Designing a minibinder against protease YdeA

The target is protease YdeA from Bacillales, though the sequence used here may be only one domain of it. Its binding site consists of a strand with an exposed backbone, the loops on either side and a neighbouring helix, where hydrophobic side chains mix with lysines.

Target sequence: MKNVLVFITDGFADWEAGYVTAELNKPGSGYKVKTIAIDSNTKTSMGGLKVIPDYSLQGFLFKLTFEMLIIPGGTGWKEEKNQQVKKLVDVCFEKGIPVAAICDATTFLGYHGFLNQHRHTGNSLPYLKEEAPNYKGEKKYIEAQSVSDGCLITANGSAAIEFSRDILGKLNVLEGEELGEWYDLFKKGFSKS

Starting binder, 63 residues long: QYVEFVAAVKNKKTGEITVYIGEFDLNEADDDDDDDDGEEAARRRFLRAVEKAVEEEEEEEEQ

Here is the predicted structure of the unmutated complex.
Amino acid sequence: MKNVLVFITDGFADWEAGYVTAELNKPGSGYKVKTIAIDSNTKTSMGGLKVIPDYSLQGFLFKLTFEMLIIPGGTGWKEEKNQQVKKLVDVCFEKGIPVAAICDATTFLGYHGFLNQHRHTGNSLPYLKEEAPNYKGEKKYIEAQSVSDGCLITANGSAAIEFSRDILGKLNVLEGEELGEWYDLFKKGFSKS
Amino acid sequence: QYVEFVAAVKNKKTGEITVYIGEFDLNEADDDDDDDDGEEAARRRFLRAVEKAVEEEEEEEEQ
Repeated sequence: MKNVLVFITDGFADWEAGYVTAELNKPGSGYKVKTIAIDSNTKTSMGGLKVIPDYSLQGFLFKLTFEMLIIPGGTGWKEEKNQQVKKLVDVCFEKGIPVAAICDATTFLGYHGFLNQHRHTGNSLPYLKEEAPNYKGEKKYIEAQSVSDGCLITANGSAAIEFSRDILGKLNVLEGEELGEWYDLFKKGFSKS
Repeated sequence: QYVEFVAAVKNKKTGEITVYIGEFDLNEADDDDDDDDGEEAARRRFLRAVEKAVEEEEEEEEQ
């Protein structure tokens, strides 16, 4: 059983990781979702869900293993303290652990220079350039719902389903026709189209 | 005053990457090198603690 780690804040956008985390926790996926936050306090999502983090950046020396870090957007990115997760993201990129970021989490990555070497997307290029003065990745910015390039998956805030599809494919939870059917179901619904 | 550190270590036998996370006190005064700022000294203490933890796990696995 392998872990997938989700960074959560007060104000995390619960729906942005909701599709994929539910799929990852299903029996037979090969994965289990764990949450990490900057401290151990219960976090309240944008939707009002109260979540006790499994791990925090606080505490005396501890260890964990995980196959991917998922970073939702949300209002928590207005709080400077959440920038501390950069320390974990640094290690992920250094060691080749995939990082998946959506909405304002992509802005956070851009602010710290993590987007510069990868094809990526975000909420918009102008917004990213305005909010992330050290961002140098414009030539690799792609207008798309979600972009997967090596160890990086990025998506805009309207693209939770595309984000989830790219993660599930990267982790080999669903592939080919099954992945396409999953995507069509959640994007188009049960009705025939 | 505490600062959080993160490091990763690859297990030579399995290839598994383990991530270590810990808080260390910037004001701890047991380092003889007075030229270092507190954060750099704390970071070195963190890395030594990680190294010790890795060595202890390797010894236990061999038993």

At the start, the binder's second strand pairs with the target's backbone between Gly59 and Leu64. Its first strand lies against the target helix carrying Lys87, Leu88, Val91 and Lys95, while its own helix reaches target Leu61 and Lys63. Each trial makes one mutation in the running best. All structures and outcomes here are computed predictions, not measurements, and real binding may differ.

What does p.Ala7Lys do on the binder's first strand? It comes out ahead in the prediction and becomes the running best. Both the alanine and the lysine only graze target Val91, so the contacts do not explain why a long, positively charged side chain is preferred here.

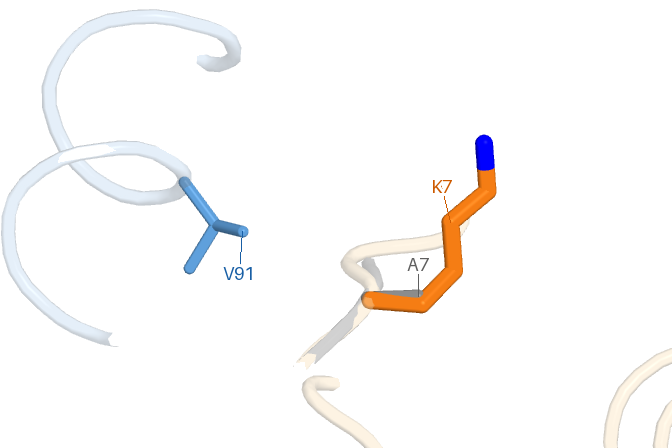
Binder mutation p.Ala7Lys near target Val91, with the old side chain in gray, the new one in orange and the target residue in blue. Here and below, any dashes link polar atoms that lie close in one sampled model; the text follows the consensus of the predictions, so the two can differ.

How does p.Phe46Trp fare in the binder's helix? It falls far behind in the prediction, and Phe46 stays. The phenylalanine rests against target Leu61, a natural hydrophobic pairing, whereas the tryptophan variant cannot be placed reliably on the target. The larger double ring may not fit the space available.

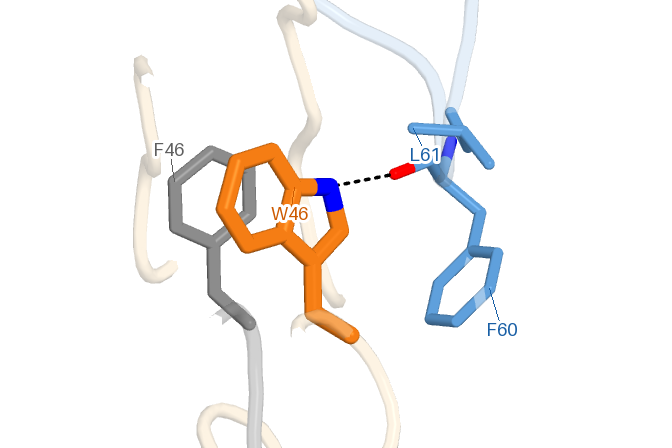
Binder mutation p.Phe46Trp, shown with target Phe60 and Leu61.

What happens with p.Tyr20His, on the binder's second strand? The prediction puts it far behind the running best, so it is dropped. Tyrosine lies against target Leu61 and Lys63, but with histidine no dependable complex emerges. A smaller, more polar ring probably covers the leucine and the lysine's carbon chain less well.

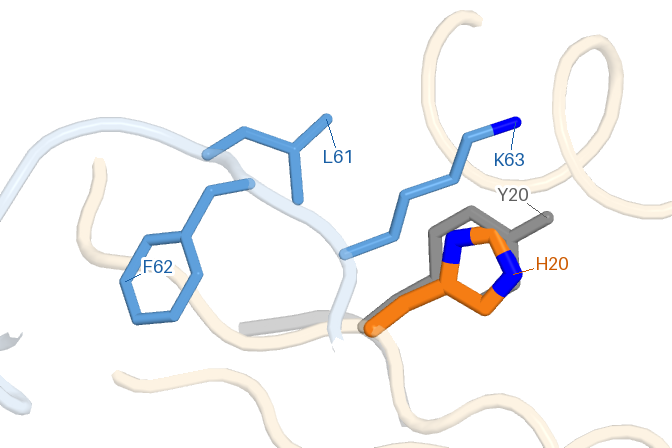
Binder mutation p.Tyr20His beside target Leu61, Phe62 and Lys63.

Where does p.Ala8Leu, on the first strand, leave the design? It ends up far behind, and alanine is retained. Its methyl group touches target Val91 and Lys95, while the leucine variant has no clear position on the target. Leucine is chemically suited to a hydrophobic neighbourhood, so the likely problem is a lack of room against the target helix.

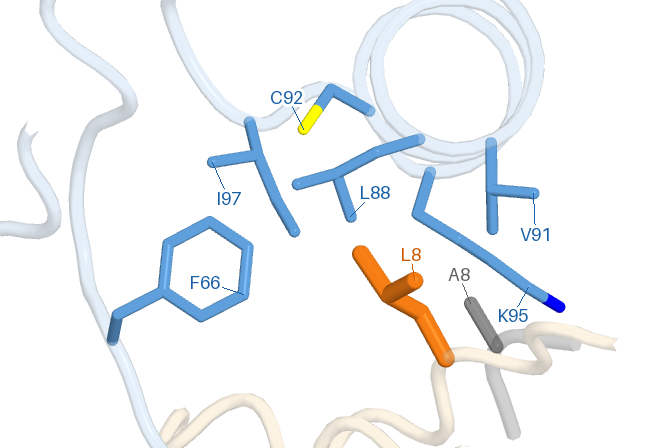
Binder mutation p.Ala8Leu among target Phe66, Leu88, Val91, Cys92, Lys95 and Ile97.

How does the second strand respond to p.Val19Ile? This variant comes out far behind in the prediction and is discarded. Binder Val19 forms a backbone hydrogen bond with target Leu64 and sits against target Phe66; with isoleucine, the binder's placement becomes uncertain. Both residues are branched, hydrophobic and comfortable in strands, which suggests a fit too snug for even one extra carbon.

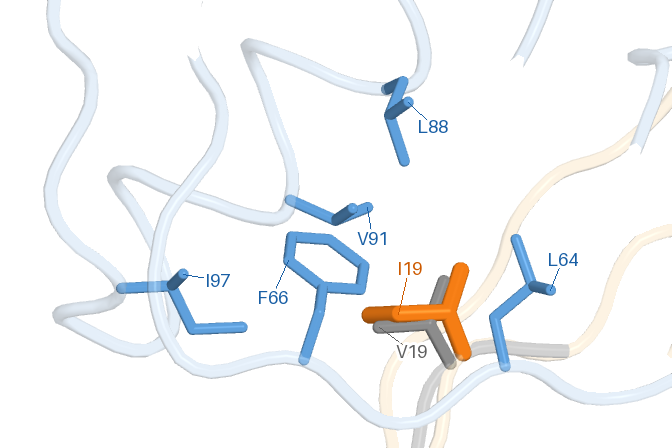
Binder mutation p.Val19Ile with target Leu64, Phe66, Leu88, Val91 and Ile97.

What follows from p.Glu23Val, further along the same strand? The design drops far behind, leaving the running best unchanged. Glutamate contacts target Gln58 and is hydrogen bonded to the backbone of target Gly59, including through its own backbone. The valine variant yields no trustworthy arrangement. Its side chain cannot form hydrogen bonds, so it may be a poor partner for this polar stretch of loop.

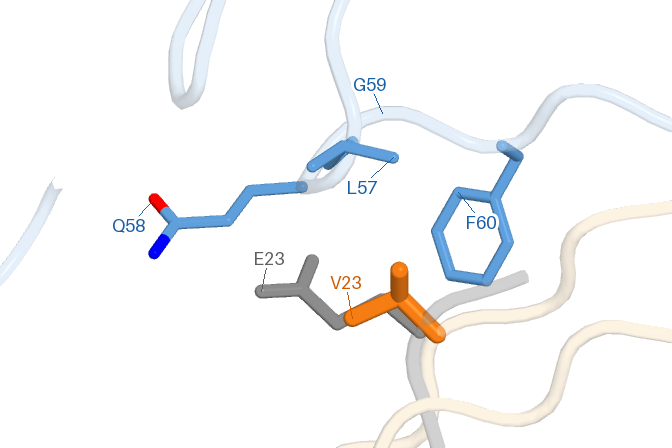
Binder mutation p.Glu23Val next to target Leu57, Gln58, Gly59 and Phe60.

What is the effect of p.Thr18Val, also on the second strand? It moves ahead in the prediction and joins Lys7 in the running best. Valine lies against target Lys63 and Thr65, just as threonine does. Exchanging a hydroxyl for a methyl preserves the branched shape, and may better match the nonpolar parts of those target residues.

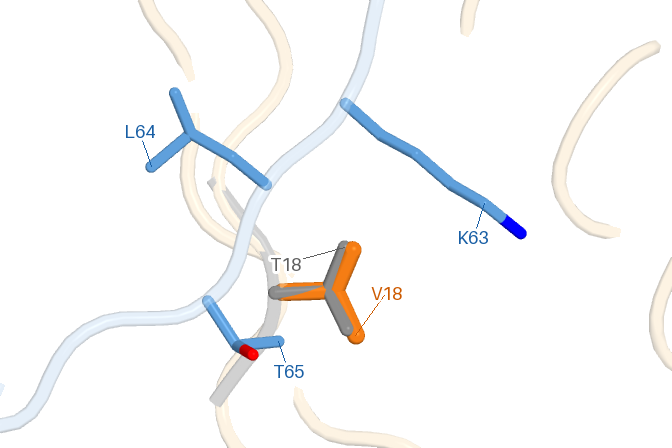
Binder mutation p.Thr18Val alongside target Lys63, Leu64 and Thr65.

How does p.Ala49Glu, in the binder's helix, compare with the running best? It comes out behind and is not kept. Alanine only brushes target Leu61. Glutamate reaches target Phe60, and binder Phe24 gains contact with that ring too. Holding a charge beside a hydrophobic patch may cost more than the added contact provides.

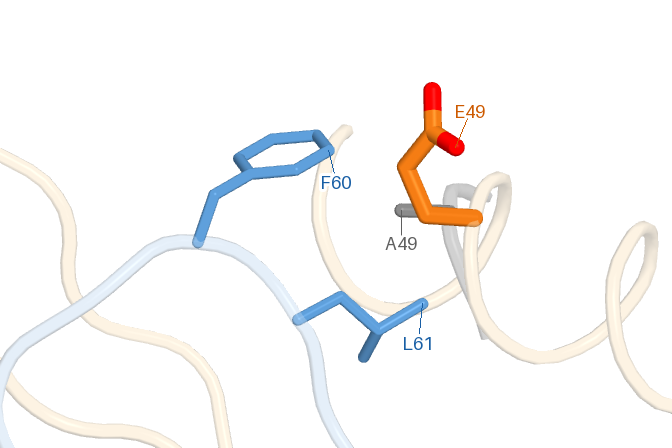
Binder mutation p.Ala49Glu near target Phe60 and Leu61.

What does the prediction make of p.Glu23His on the second strand? It places the variant far behind, so Glu23 remains. Histidine still touches target Gln58, but the glutamate's packing and hydrogen bonds with target Gly59 are gone. Together with the valine trial, this suggests that the loop needs glutamate's particular reach and hydrogen bonding, and that polarity alone is insufficient.

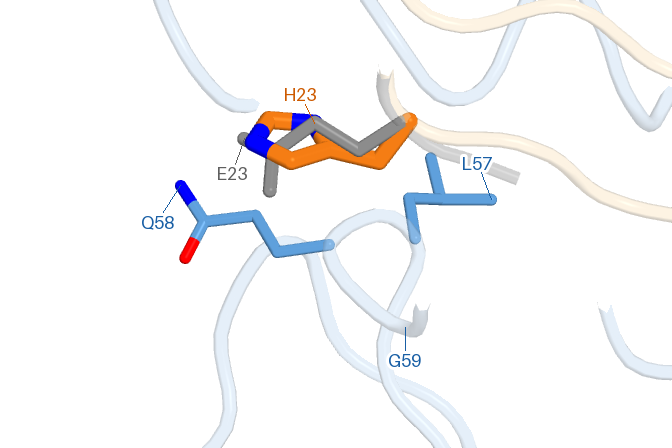
Binder mutation p.Glu23His with target Leu57, Gln58 and Gly59.

How does p.Glu4Ile play out on the first strand? The variant comes out ahead, and Ile4 is carried forward with Lys7 and Val18. Going into this trial, glutamate touches target Leu57 and Gln58, and its initial salt bridge with target Lys87 is no longer seen. Isoleucine keeps the Leu57 contact and a backbone hydrogen bond to Lys87, while trading Gln58 for packing against target Gln84 and Lys87. A hydrophobic, strand-favoring residue plausibly fits better between the leucine and the carbon chains of those helix residues.

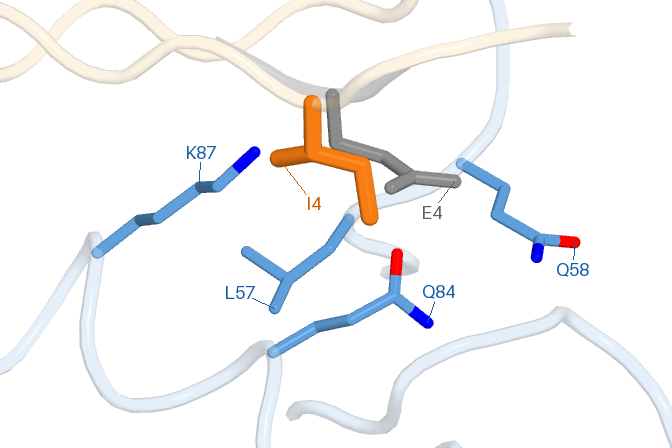
Binder mutation p.Glu4Ile amid target Leu57, Gln58, Gln84 and Lys87.

What comes of p.Tyr20Gln on the second strand? It lands far behind in the prediction and is set aside. Tyrosine now rests on target Lys63, and the glutamine variant finds no convincing position. Since histidine also falls far behind, the large aromatic face of tyrosine seems to supply something these smaller polar residues cannot.

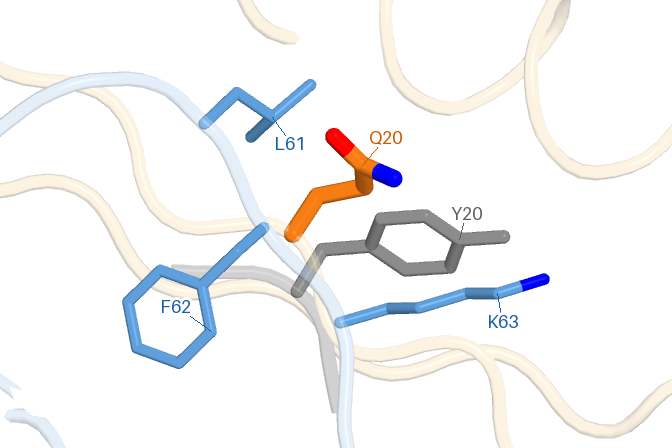
Binder mutation p.Tyr20Gln, overlaid on the earlier design's pose, with target Leu61, Phe62 and Lys63.

How does the design fare with p.Ile21Tyr, one residue along? It trails the running best by a wide margin, and isoleucine stays. Both residues contact target Leu57 and Phe62 and form a backbone hydrogen bond with Phe62, so the contacts leave the result unexplained. Strain from accommodating the bulkier ring is one possibility.

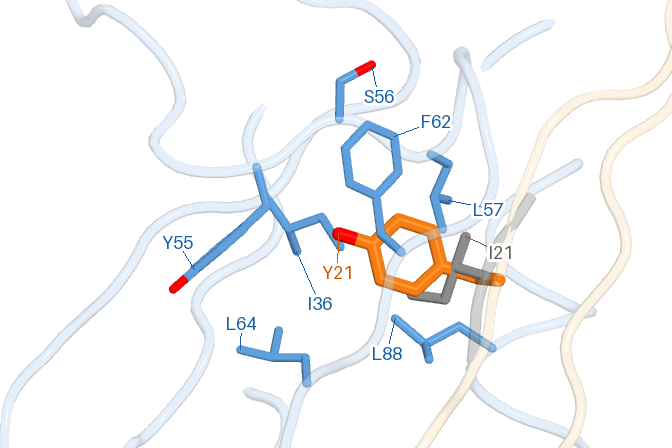
Binder mutation p.Ile21Tyr with target residues including Ile36, Leu57, Phe62, Leu64 and Leu88.

What does p.Glu59Ala do in the binder's helix? It comes out about level in the prediction and is not adopted. Neither glutamate nor alanine makes lasting contact with the target, which is probably why removing the charge matters so little.

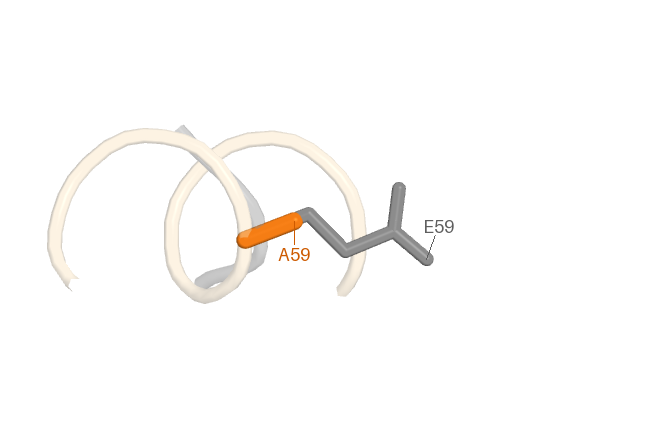
Binder mutation p.Glu59Ala, with no target residue near enough to draw.

Where does p.Lys10Arg, on the first strand, place the design? The two versions are roughly even, so the running best stands. The mutation preserves the positive charge, and neither side chain consistently reaches the target.

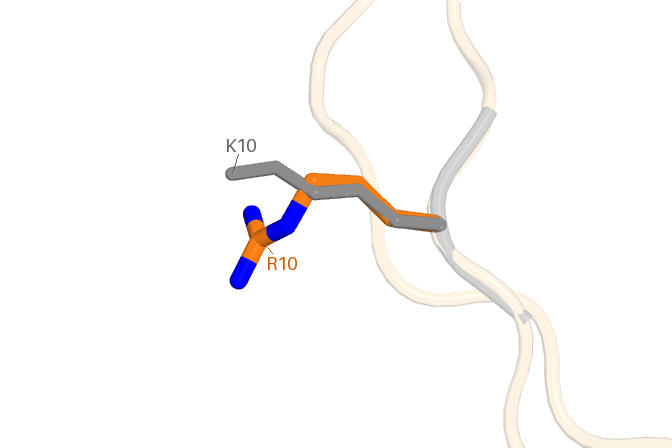
Binder mutation p.Lys10Arg, with all target residues too distant to be shown.

What happens when the first strand takes p.Ala8Glu? The prediction leaves it far behind, and Ala8 is kept. Alanine nestles against target Lys95, but the glutamate variant cannot be positioned with confidence, despite the chance of pairing opposite charges. With both leucine and glutamate far behind, size looks like the shared problem.

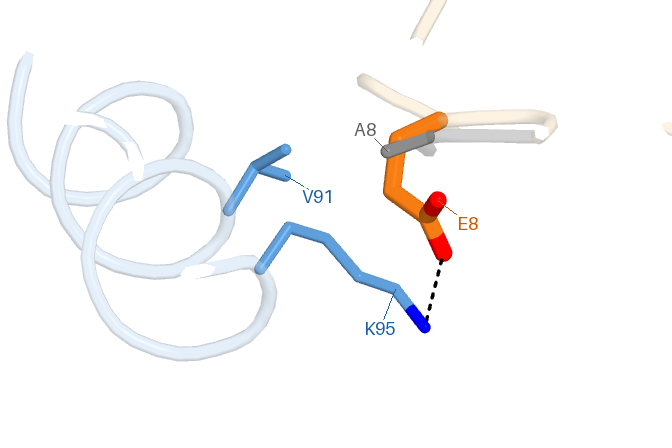
Binder mutation p.Ala8Glu beside target Val91 and Lys95.

How does p.Val6Tyr, on the same strand, turn out? It comes out far behind and is not carried forward. Valine fits against Lys87, Leu88 and Val91 of the target helix, whereas tyrosine gives no reliable model of the complex. A long aromatic side chain may hold the strand away from a surface that a compact one fits closely.

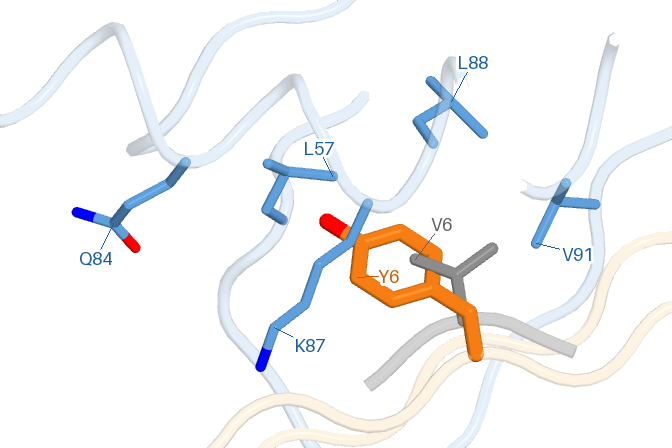
Binder mutation p.Val6Tyr among target Leu57, Gln84, Lys87, Leu88 and Val91.

What results from p.Glu60Ala in the binder's helix? The variant is about level with the running best, which stays as it is. This position has no stable contact with the target before or after the mutation, so its charge appears to contribute little to the interface.

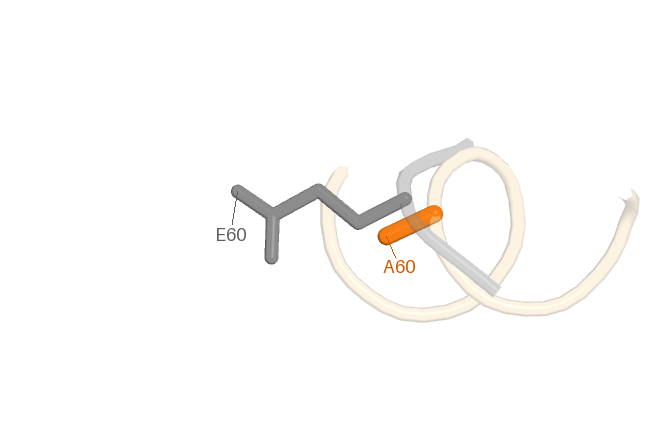
Binder mutation p.Glu60Ala, with no target residue within drawing range.

The best design overall is p.Glu4Ile/p.Ala7Lys/p.Thr18Val. It comes out far ahead of the starting design, and its interface is predicted with confidence.

Final binder sequence: QYVIFVKAVKNKKTGEIVVYIGEFDLNEADDDDDDDDGEEAARRRFLRAVEKAVEEEEEEEEQ

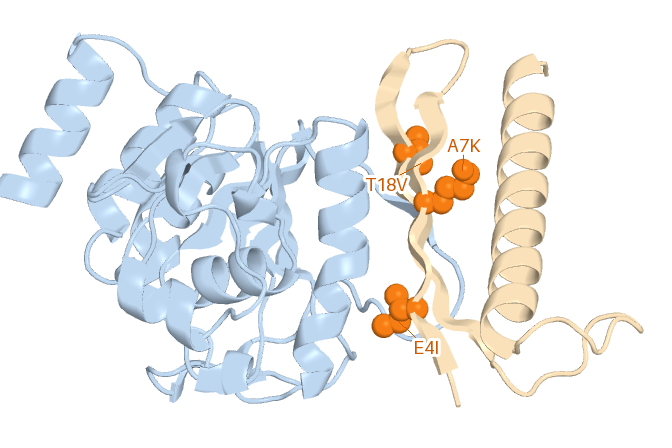
The whole final complex, with the target in pale blue, the binder in pale orange and the side chains of p.Glu4Ile/p.Ala7Lys/p.Thr18Val as orange spheres.

Against this target, the predictions favor a binder strand whose Val19, Ile21 and Glu23 pair backbone to backbone with target Leu64, Phe62 and Gly59, respectively. Along that strand they prefer compact, branched hydrophobic side chains at positions 18, 19 and 21, tyrosine at 20 against target Lys63, and glutamate at 23 for the loop. Facing the target helix, they favor isoleucine at binder position 4, valine at 6 and a small alanine at 8, with lysine at 7 preferred for reasons that remain unclear. The binder's helix adds Phe46 against target Leu61 and a salt bridge from Glu57 to target Lys63, although no trial tests that bridge.

The predictions disfavor the bulkier replacements tried at binder positions 6, 8, 19, 21 and 46, smaller polar residues at 20, valine or histidine at 23, and glutamate at 49. The mutations away from the interface, at 10, 59 and 60, make little difference. What the predictions reward at the interface is added hydrophobic character with little added bulk, leaving the strand pairing and the close fits intact.